Client: The residue that stands out at this site is a helix glutamate, its carboxylate facing the backbone of my nanobody's CDR3. The target is a pyridoxamine 5'-phosphate oxidase N-terminal domain-containing protein from the Terrabacteria group, possibly just one domain.

Target sequence: MTTLQEAFELARADQGLAVVATLRADGTIQSSVVNTGVLEHPVTGETVLAFVAHGKVKLANLRTRPQATTTFRRGWQWATVEGRAELAGPDDPQPWLDSERLRLLLREIFVAAGGTHDDWSEFDRVMDADRRTAVLVRPDRIYSNPVAQTSEATGT

Starting nanobody: QVQLVESGGGLVQAGGSLRLSCAASGIDFRFYQLAWYRQDPGKQRALVARIVIAGNTKYDDSVKGRFTISRDNAKNTVHLQMNSLKPEDTAVYYCNARWGRIGLNYWGQGTQVTVSS

Here is the predicted structure of the unmutated complex.
Amino acid sequence: MTTLQEAFELARADQGLAVVATLRADGTIQSSVVNTGVLEHPVTGETVLAFVAHGKVKLANLRTRPQATTTFRRGWQWATVEGRAELAGPDDPQPWLDSERLRLLLREIFVAAGGTHDDWSEFDRVMDADRRTAVLVRPDRIYSNPVAQTSEATGT
Amino acid sequence: QVQLVESGGGLVQAGGSLRLSCAASGIDFRFYQLAWYRQDPGKQRALVARIVIAGNTKYDDSVKGRFTISRDNAKNTVHLQMNSLKPEDTAVYYCNARWGRIGLNYWGQGTQVTVSS
């Protein structure tokens, strides 16, 4: 059984890069690449997959259809996290989050994705100007290809 | 200015009880994960118990069933009820309030707990 931490490990050295899929209103799939990180949910302490989103289509999809499927890969190794998104941002208020806590949350996600920054004031300014939104995905199912052995045929 | 102040430590015989309290000023505990840590001489601080904003708790294995962490957001306090105390529970205990891994992190000055055999 693959844990969230094990799934994320495939992308840890690569800025947490993963493909996220969201569902449009017409039932078609939108895919994009995001920088993900693993962190504890600020309120519940549960381990969640998180990313910072800017794209209007992705956010509109998640507001009404909160299913988010995220796939990590490194070479032929892959893992998928199916989960439910919670949005937190200036257009998606949460009772546990004010503007100061949102700035801190966006920093947490950035660092969890392997980011480093030497000017947090500038980081905050850009995030605010772009109205960047935290997406917190609670995992429902996690699965991966079978544990690779040296002769596994799926790699070719 | 943020200040966390512990109280309730002291000397107690093995098998006894203590209740540690921590009161905060300058922050609102409603927005923080709260915890008690202990420190033995020459060692790093170790988690004893924590309580998240939603109320879920986590305990070090050595204290499960004996210690209970609780929070009173209306009074801006966090407590550690310590029952069935053992000499190995002797340490300085610290109150902690945290938001995020890299965000905000506040500590009290510590309170000594000494359990005599």

Consultant: That is the target's Glu108. Numbering runs sequentially along each chain, with no antibody scheme. Every structure here is a computed model, and every binding outcome is a prediction drawn from it.

The site has two parts. On the helix, Glu108 hydrogen-bonds to the backbone of binder residues Arg101, Ile102 and Gly103, while binder Trp99 lies against the target's Pro42, Arg101, Leu104 and Leu105. Nearby, CDR2 meets the target's loop at Val43 and Thr44, and binder Arg50 forms a salt bridge with target Glu40. Each candidate is compared with the incumbent, the best design so far.

Client: What does G100F/I102L do?

Consultant: It is predicted to impair binding severely. Binder Phe100 reaches the target's Pro42, Leu105 and Glu108, where glycine made little contact. But Leu102 loses isoleucine's contact with target Arg107 and its backbone bond to Glu108. The added bulk may displace CDR3, though either mutation could be responsible.

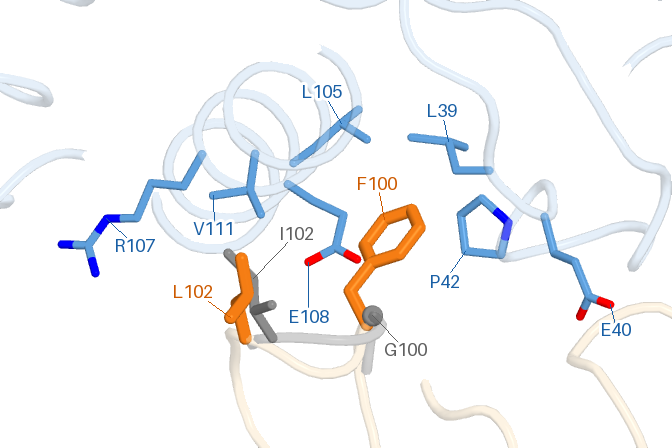
G100F/I102L near target Pro42, Leu105 and Glu108, with old side chains gray, new ones orange and target residues blue. Throughout, dashed lines are the polar contacts of just the one model drawn; the text goes by what most predictions agree on, which may be fewer bonds.

Client: And Q33F/V52T?

Consultant: This pair is predicted to improve binding and becomes the incumbent. Binder Gln33 only grazed target Glu40, whereas Phe33 rests on the target's Pro42, Val43 and Gly45. Thr52 keeps valine's contact with target Thr44 and adds a hydrogen bond to the Val43 backbone, and binder Asn56 now bonds to the Thr44 backbone. The loop seems to offer both nonpolar surface and free backbone groups, but I cannot divide the credit.

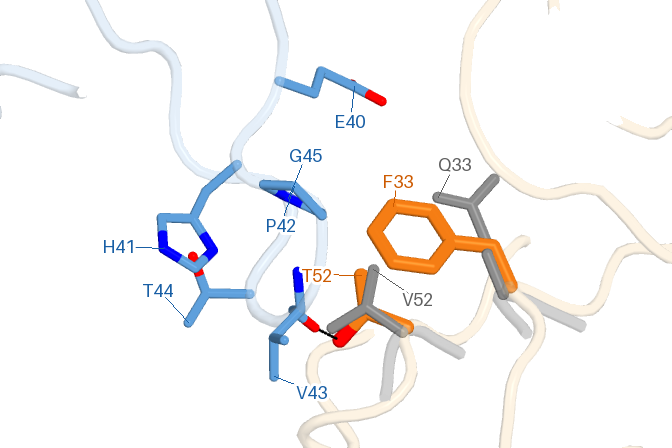
Q33F/V52T beside target Pro42, Val43, Thr44 and Gly45.

Client: How does L104P fare?

Consultant: Predicted binding improves, so the proline is carried forward. Both the old and new binder side chains touch the target's own Leu104, so the contacts do not explain the gain. Proline restricts the backbone and may help hold CDR3 in a suitable shape.

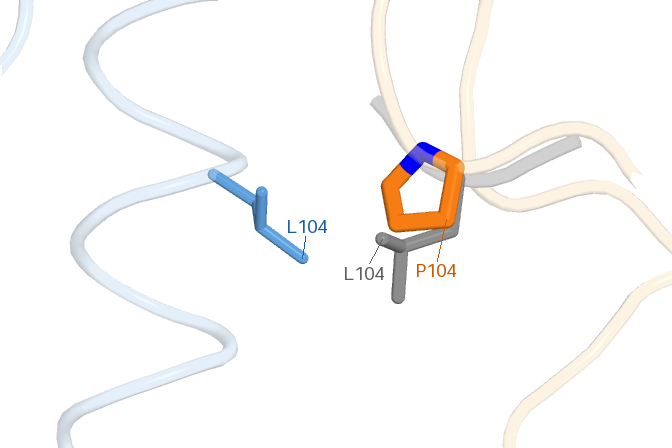
L104P next to the target's Leu104.

Client: What about R30K/F31L/I53V?

Consultant: These are predicted to improve binding, and all join the incumbent. Binder position 30 has no lasting contact either way, and position 31 still only brushes target Arg101. Val53, like isoleucine, lies against target Val43 and pairs with it backbone to backbone. The contacts show no clear reason for the improvement.

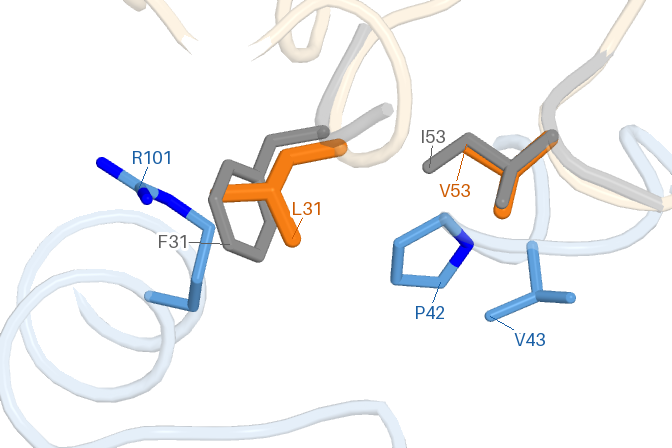
F31L/I53V near target Pro42, Val43 and Arg101.

Client: What happens with R50P/T52R/G103Y?

Consultant: The candidate is predicted to impair binding greatly, and its docking is too uncertain to describe new contacts. Proline cannot reproduce binder Arg50's salt bridge to target Glu40, arginine is far longer than the threonine fitted against the target loop, and tyrosine could crowd the approach to Glu108. Any of these might contribute.

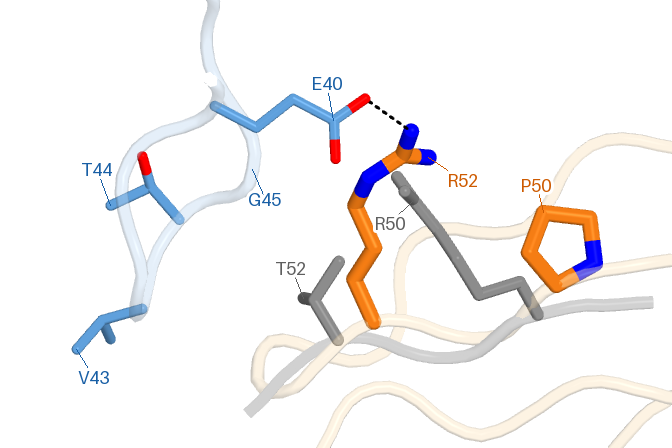
R50P/T52R near target Glu40, Val43, Thr44 and Gly45.

Client: And F33Q/T52V/P104L, which restores some starting residues?

Consultant: Predicted binding is sharply impaired. Binder Gln33 gives up the ring's contacts with target Pro42, Val43 and Gly45, and the bonds from binder positions 52 and 56 to the loop backbone disappear. Binder Ile102 also loses a contact with target Trp120 that the incumbent has acquired. As a group, the earlier mutations still appear to matter.

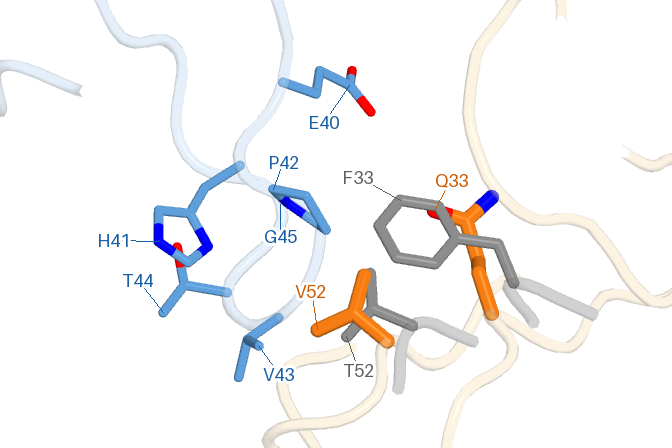
F33Q/T52V beside target Glu40, Pro42, Val43, Thr44 and Gly45.

Client: How does V53I/I102Y compare?

Consultant: It is predicted to impair binding. Binder Ile53 makes the same contacts as valine. Tyr102 keeps the target's Glu108 and Val111 but loses Arg107 and Trp120, and the backbone bonds from binder positions 102 and 103 to Glu108 go. That points toward a poor fit for the ring, although the mutations are not separated.

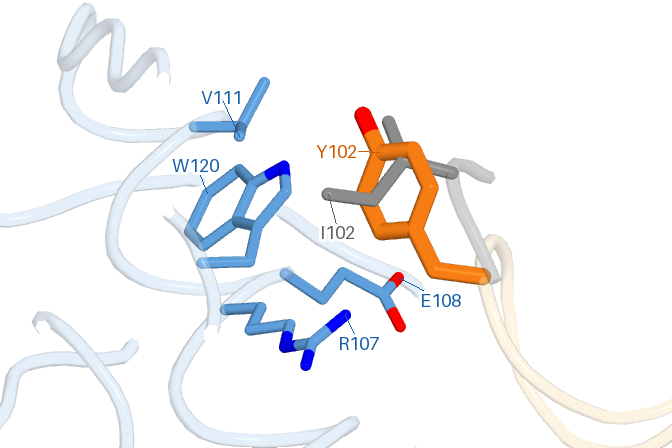
I102Y among target Arg107, Glu108, Val111 and Trp120.

Client: What of R50Q/R101F/G103S?

Consultant: The prediction is a large impairment of binding. Binder Phe101 and Ser103 keep their backbone bonds to target Glu108, and the ring adds contact with Glu108, Val111 and Ala112. Neutral Gln50, however, loses the salt bridge to target Glu40. Binder Arg98 pairs with that glutamate instead, and binder Pro104 leaves target Leu104. The lost charge is a plausible cause, but is not isolated.

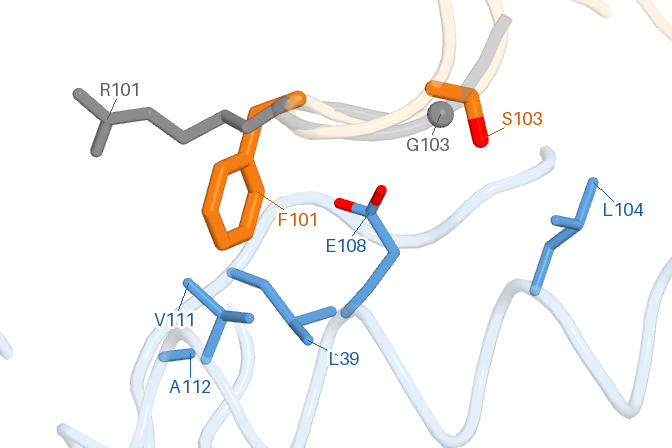
R101F/G103S near target Leu104, Glu108, Val111 and Ala112.

Client: And Y32K/I102F?

Consultant: That is predicted to impair binding heavily. Binder Tyr32, by now only skimming target Arg101, becomes a lysine that puts positive charge beside positive charge. Phe102 keeps isoleucine's packing partners and adds target Leu104, yet binder positions 102 and 103 lose their backbone bonds to Glu108. Repulsion and a shifted CDR3 could both count.

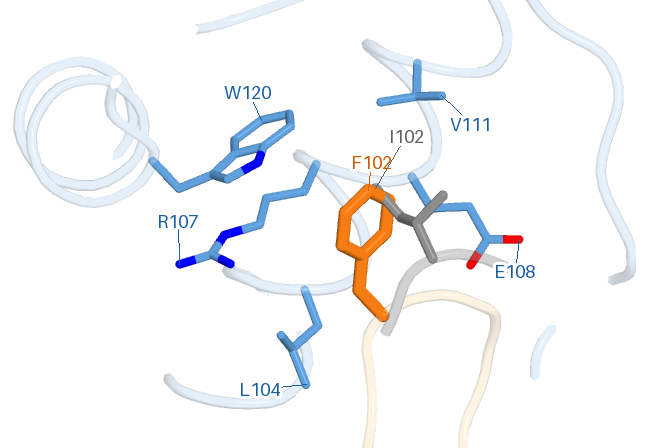
I102F among target Leu104, Arg107, Glu108, Val111 and Trp120.

Client: What does I102G do alone?

Consultant: It is predicted to impair binding substantially. Glycine keeps none of the isoleucine's contacts with target Arg107, Glu108, Val111 and Trp120, and the backbone bonds from binder positions 102 and 103 vanish too. I infer that isoleucine both fills this patch and positions the backbone, since leucine, tyrosine and phenylalanine also lose that position's bond to Glu108.

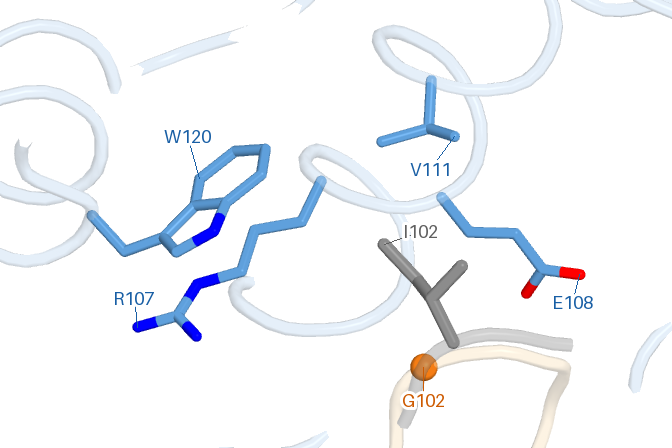
I102G facing target Arg107, Glu108, Val111 and Trp120.

Client: How about T52A/V53W?

Consultant: Binding is predicted to be greatly impaired. Binder Ala52 still touches target Thr44 but has no hydroxyl for the Val43 backbone. Trp53 keeps its backbone pairing and reaches target Trp96, while binder Phe33 loses Val43 and binder Asn56 loses its bond to Thr44. The new contact apparently cannot offset a looser fit around the loop.

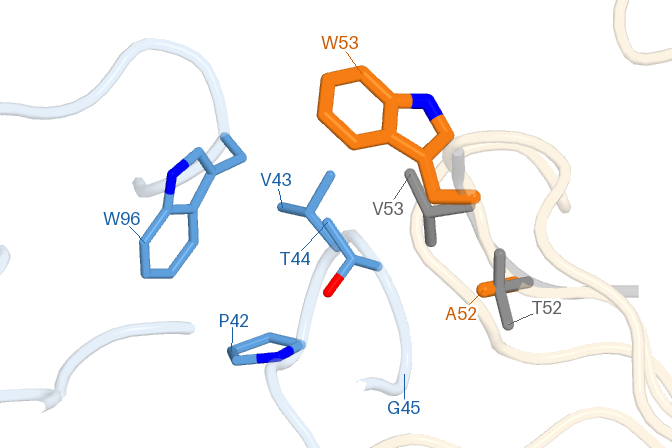
T52A/V53W near target Val43, Thr44 and Trp96.

Client: And G103I?

Consultant: This mutation is predicted to impair binding severely. Binder Ile103 touches target Leu104, but glycine's backbone bond to Glu108 is gone. Binder Pro104 loses target Leu104, and binder Ile102 loses Trp120. A branched side chain probably needs more room, or a different backbone shape, than this turn allows.

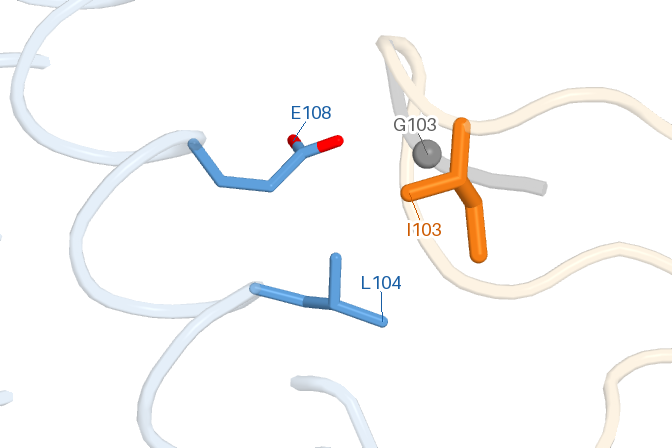
G103I beside target Leu104 and Glu108.

Client: What is the outcome for Y32Q/R50T?

Consultant: A steep impairment of binding is predicted. Binder Gln32, like tyrosine, hardly meets target Arg101. Thr50 loses the salt bridge to target Glu40, and binder Arg98 again steps in, while binder Ile102 and Gly103 lose their bonds to Glu108. Every candidate lacking Arg50 so far fares badly, which suggests it matters, though each carries other mutations.

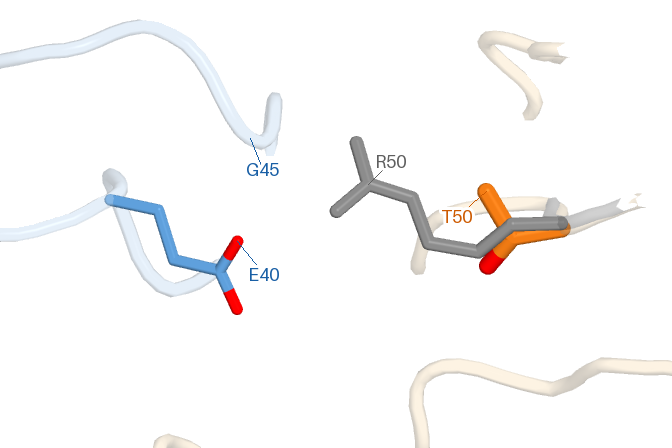
R50T near target Glu40 and Gly45.

Client: What about F33W/G103Y?

Consultant: Together they are predicted to impair binding greatly. Binder Trp33 trades target Val43 for Glu40 and adds a hydrogen bond to the Pro42 backbone. Tyr103 only grazes target Leu104, and binder positions 101 to 103 all lose their backbone bonds to Glu108. That resembles the trouble with isoleucine at 103, so tryptophan's own effect remains unclear.

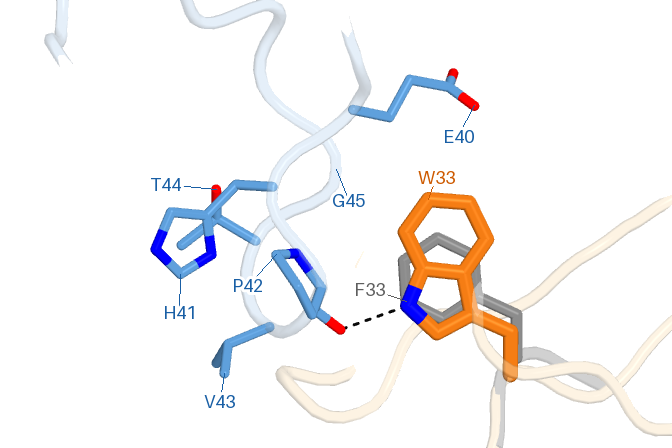
F33W beside target Glu40, Pro42, Val43 and Gly45.

Client: And V53Y?

Consultant: Predicted binding is strongly impaired. Binder Tyr53 touches target Val43 and Trp96 but loses valine's backbone pairing with Val43, and binder Phe33 slips off that residue too. Tryptophan at 53 is accompanied by the same Phe33 loss, so large rings here may disturb how the target loop sits.

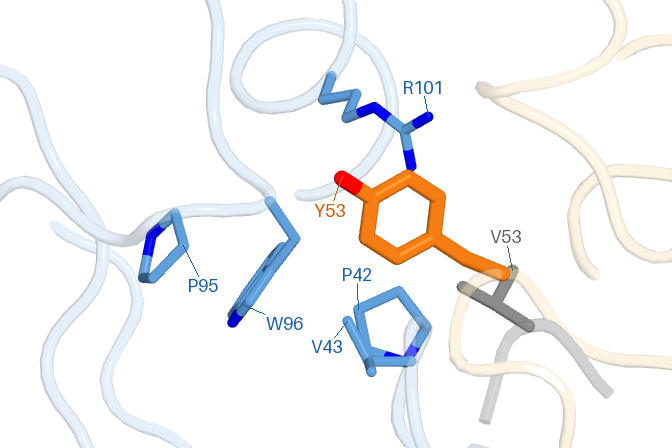
V53Y near target Pro42, Val43 and Trp96.

Client: How does F33G/W99Y/G100R do?

Consultant: It is predicted to impair binding drastically, with no reliable docked arrangement. It removes the binder's Phe33 ring from the target loop, shrinks Trp99, which spanned target Pro42 and the helix, and puts a long charged side chain in place of Gly100. Lost packing is a reasonable guess, but no single mutation can be blamed.

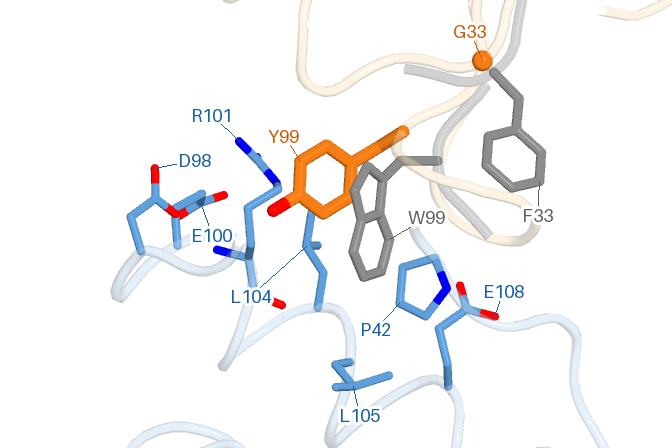
F33G/W99Y laid onto the earlier design's pose, near target Pro42, Arg101, Leu104 and Leu105.

Client: Which design comes out best overall?

Consultant: The incumbent carrying R30K/F31L/Q33F/V52T/I53V/L104P. It is predicted to improve binding greatly over the start, and its modelled interface is confident.

Final nanobody: QVQLVESGGGLVQAGGSLRLSCAASGIDFKLYFLAWYRQDPGKQRALVARITVAGNTKYDDSVKGRFTISRDNAKNTVHLQMNSLKPEDTAVYYCNARWGRIGPNYWGQGTQVTVSS

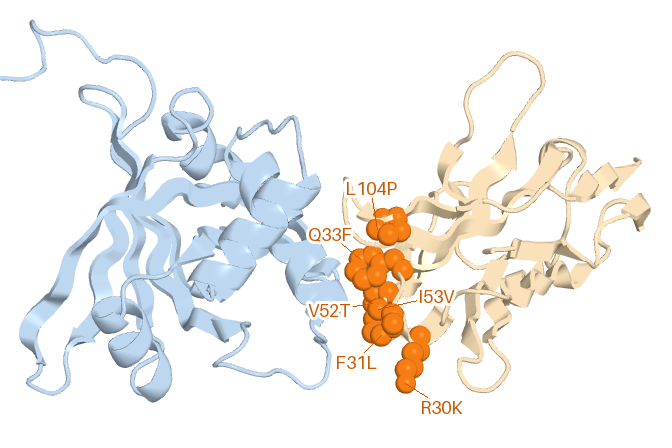
The whole final complex, with the target pale blue, the binder pale orange and side chains that differ from the start as orange spheres.

Client: So what does this target want from a binder?

Consultant: At the target's loop, the predictions favor binder Phe33 lying over Pro42, Val43 and Gly45, with the small polar side chains of binder Thr52 and Asn56 bonding to the loop backbone. Compact binder residues, Val53 and Ala54, pair backbone to backbone with Val43, and the positive charge of binder Arg50 meets Glu40.

At the helix, they favor binder Trp99 spanning from target Pro42 to Leu104 and Leu105, a branched aliphatic Ile102 against target Val111 and Trp120, glycine at binder position 103 and proline at 104. That arrangement presents the CDR3 backbone to Glu108.

They disfavor large rings at binder position 53, bulk at 103 and stripping the side chain from 102. Less certainly, because those mutations come in groups, they disfavor rings at 102, large residues at 100, losing Arg50 and placing positive charge near target Arg101. In these models, extra side-chain contact does not make up for losing the backbone hydrogen bonds to the target's Val43 and Glu108.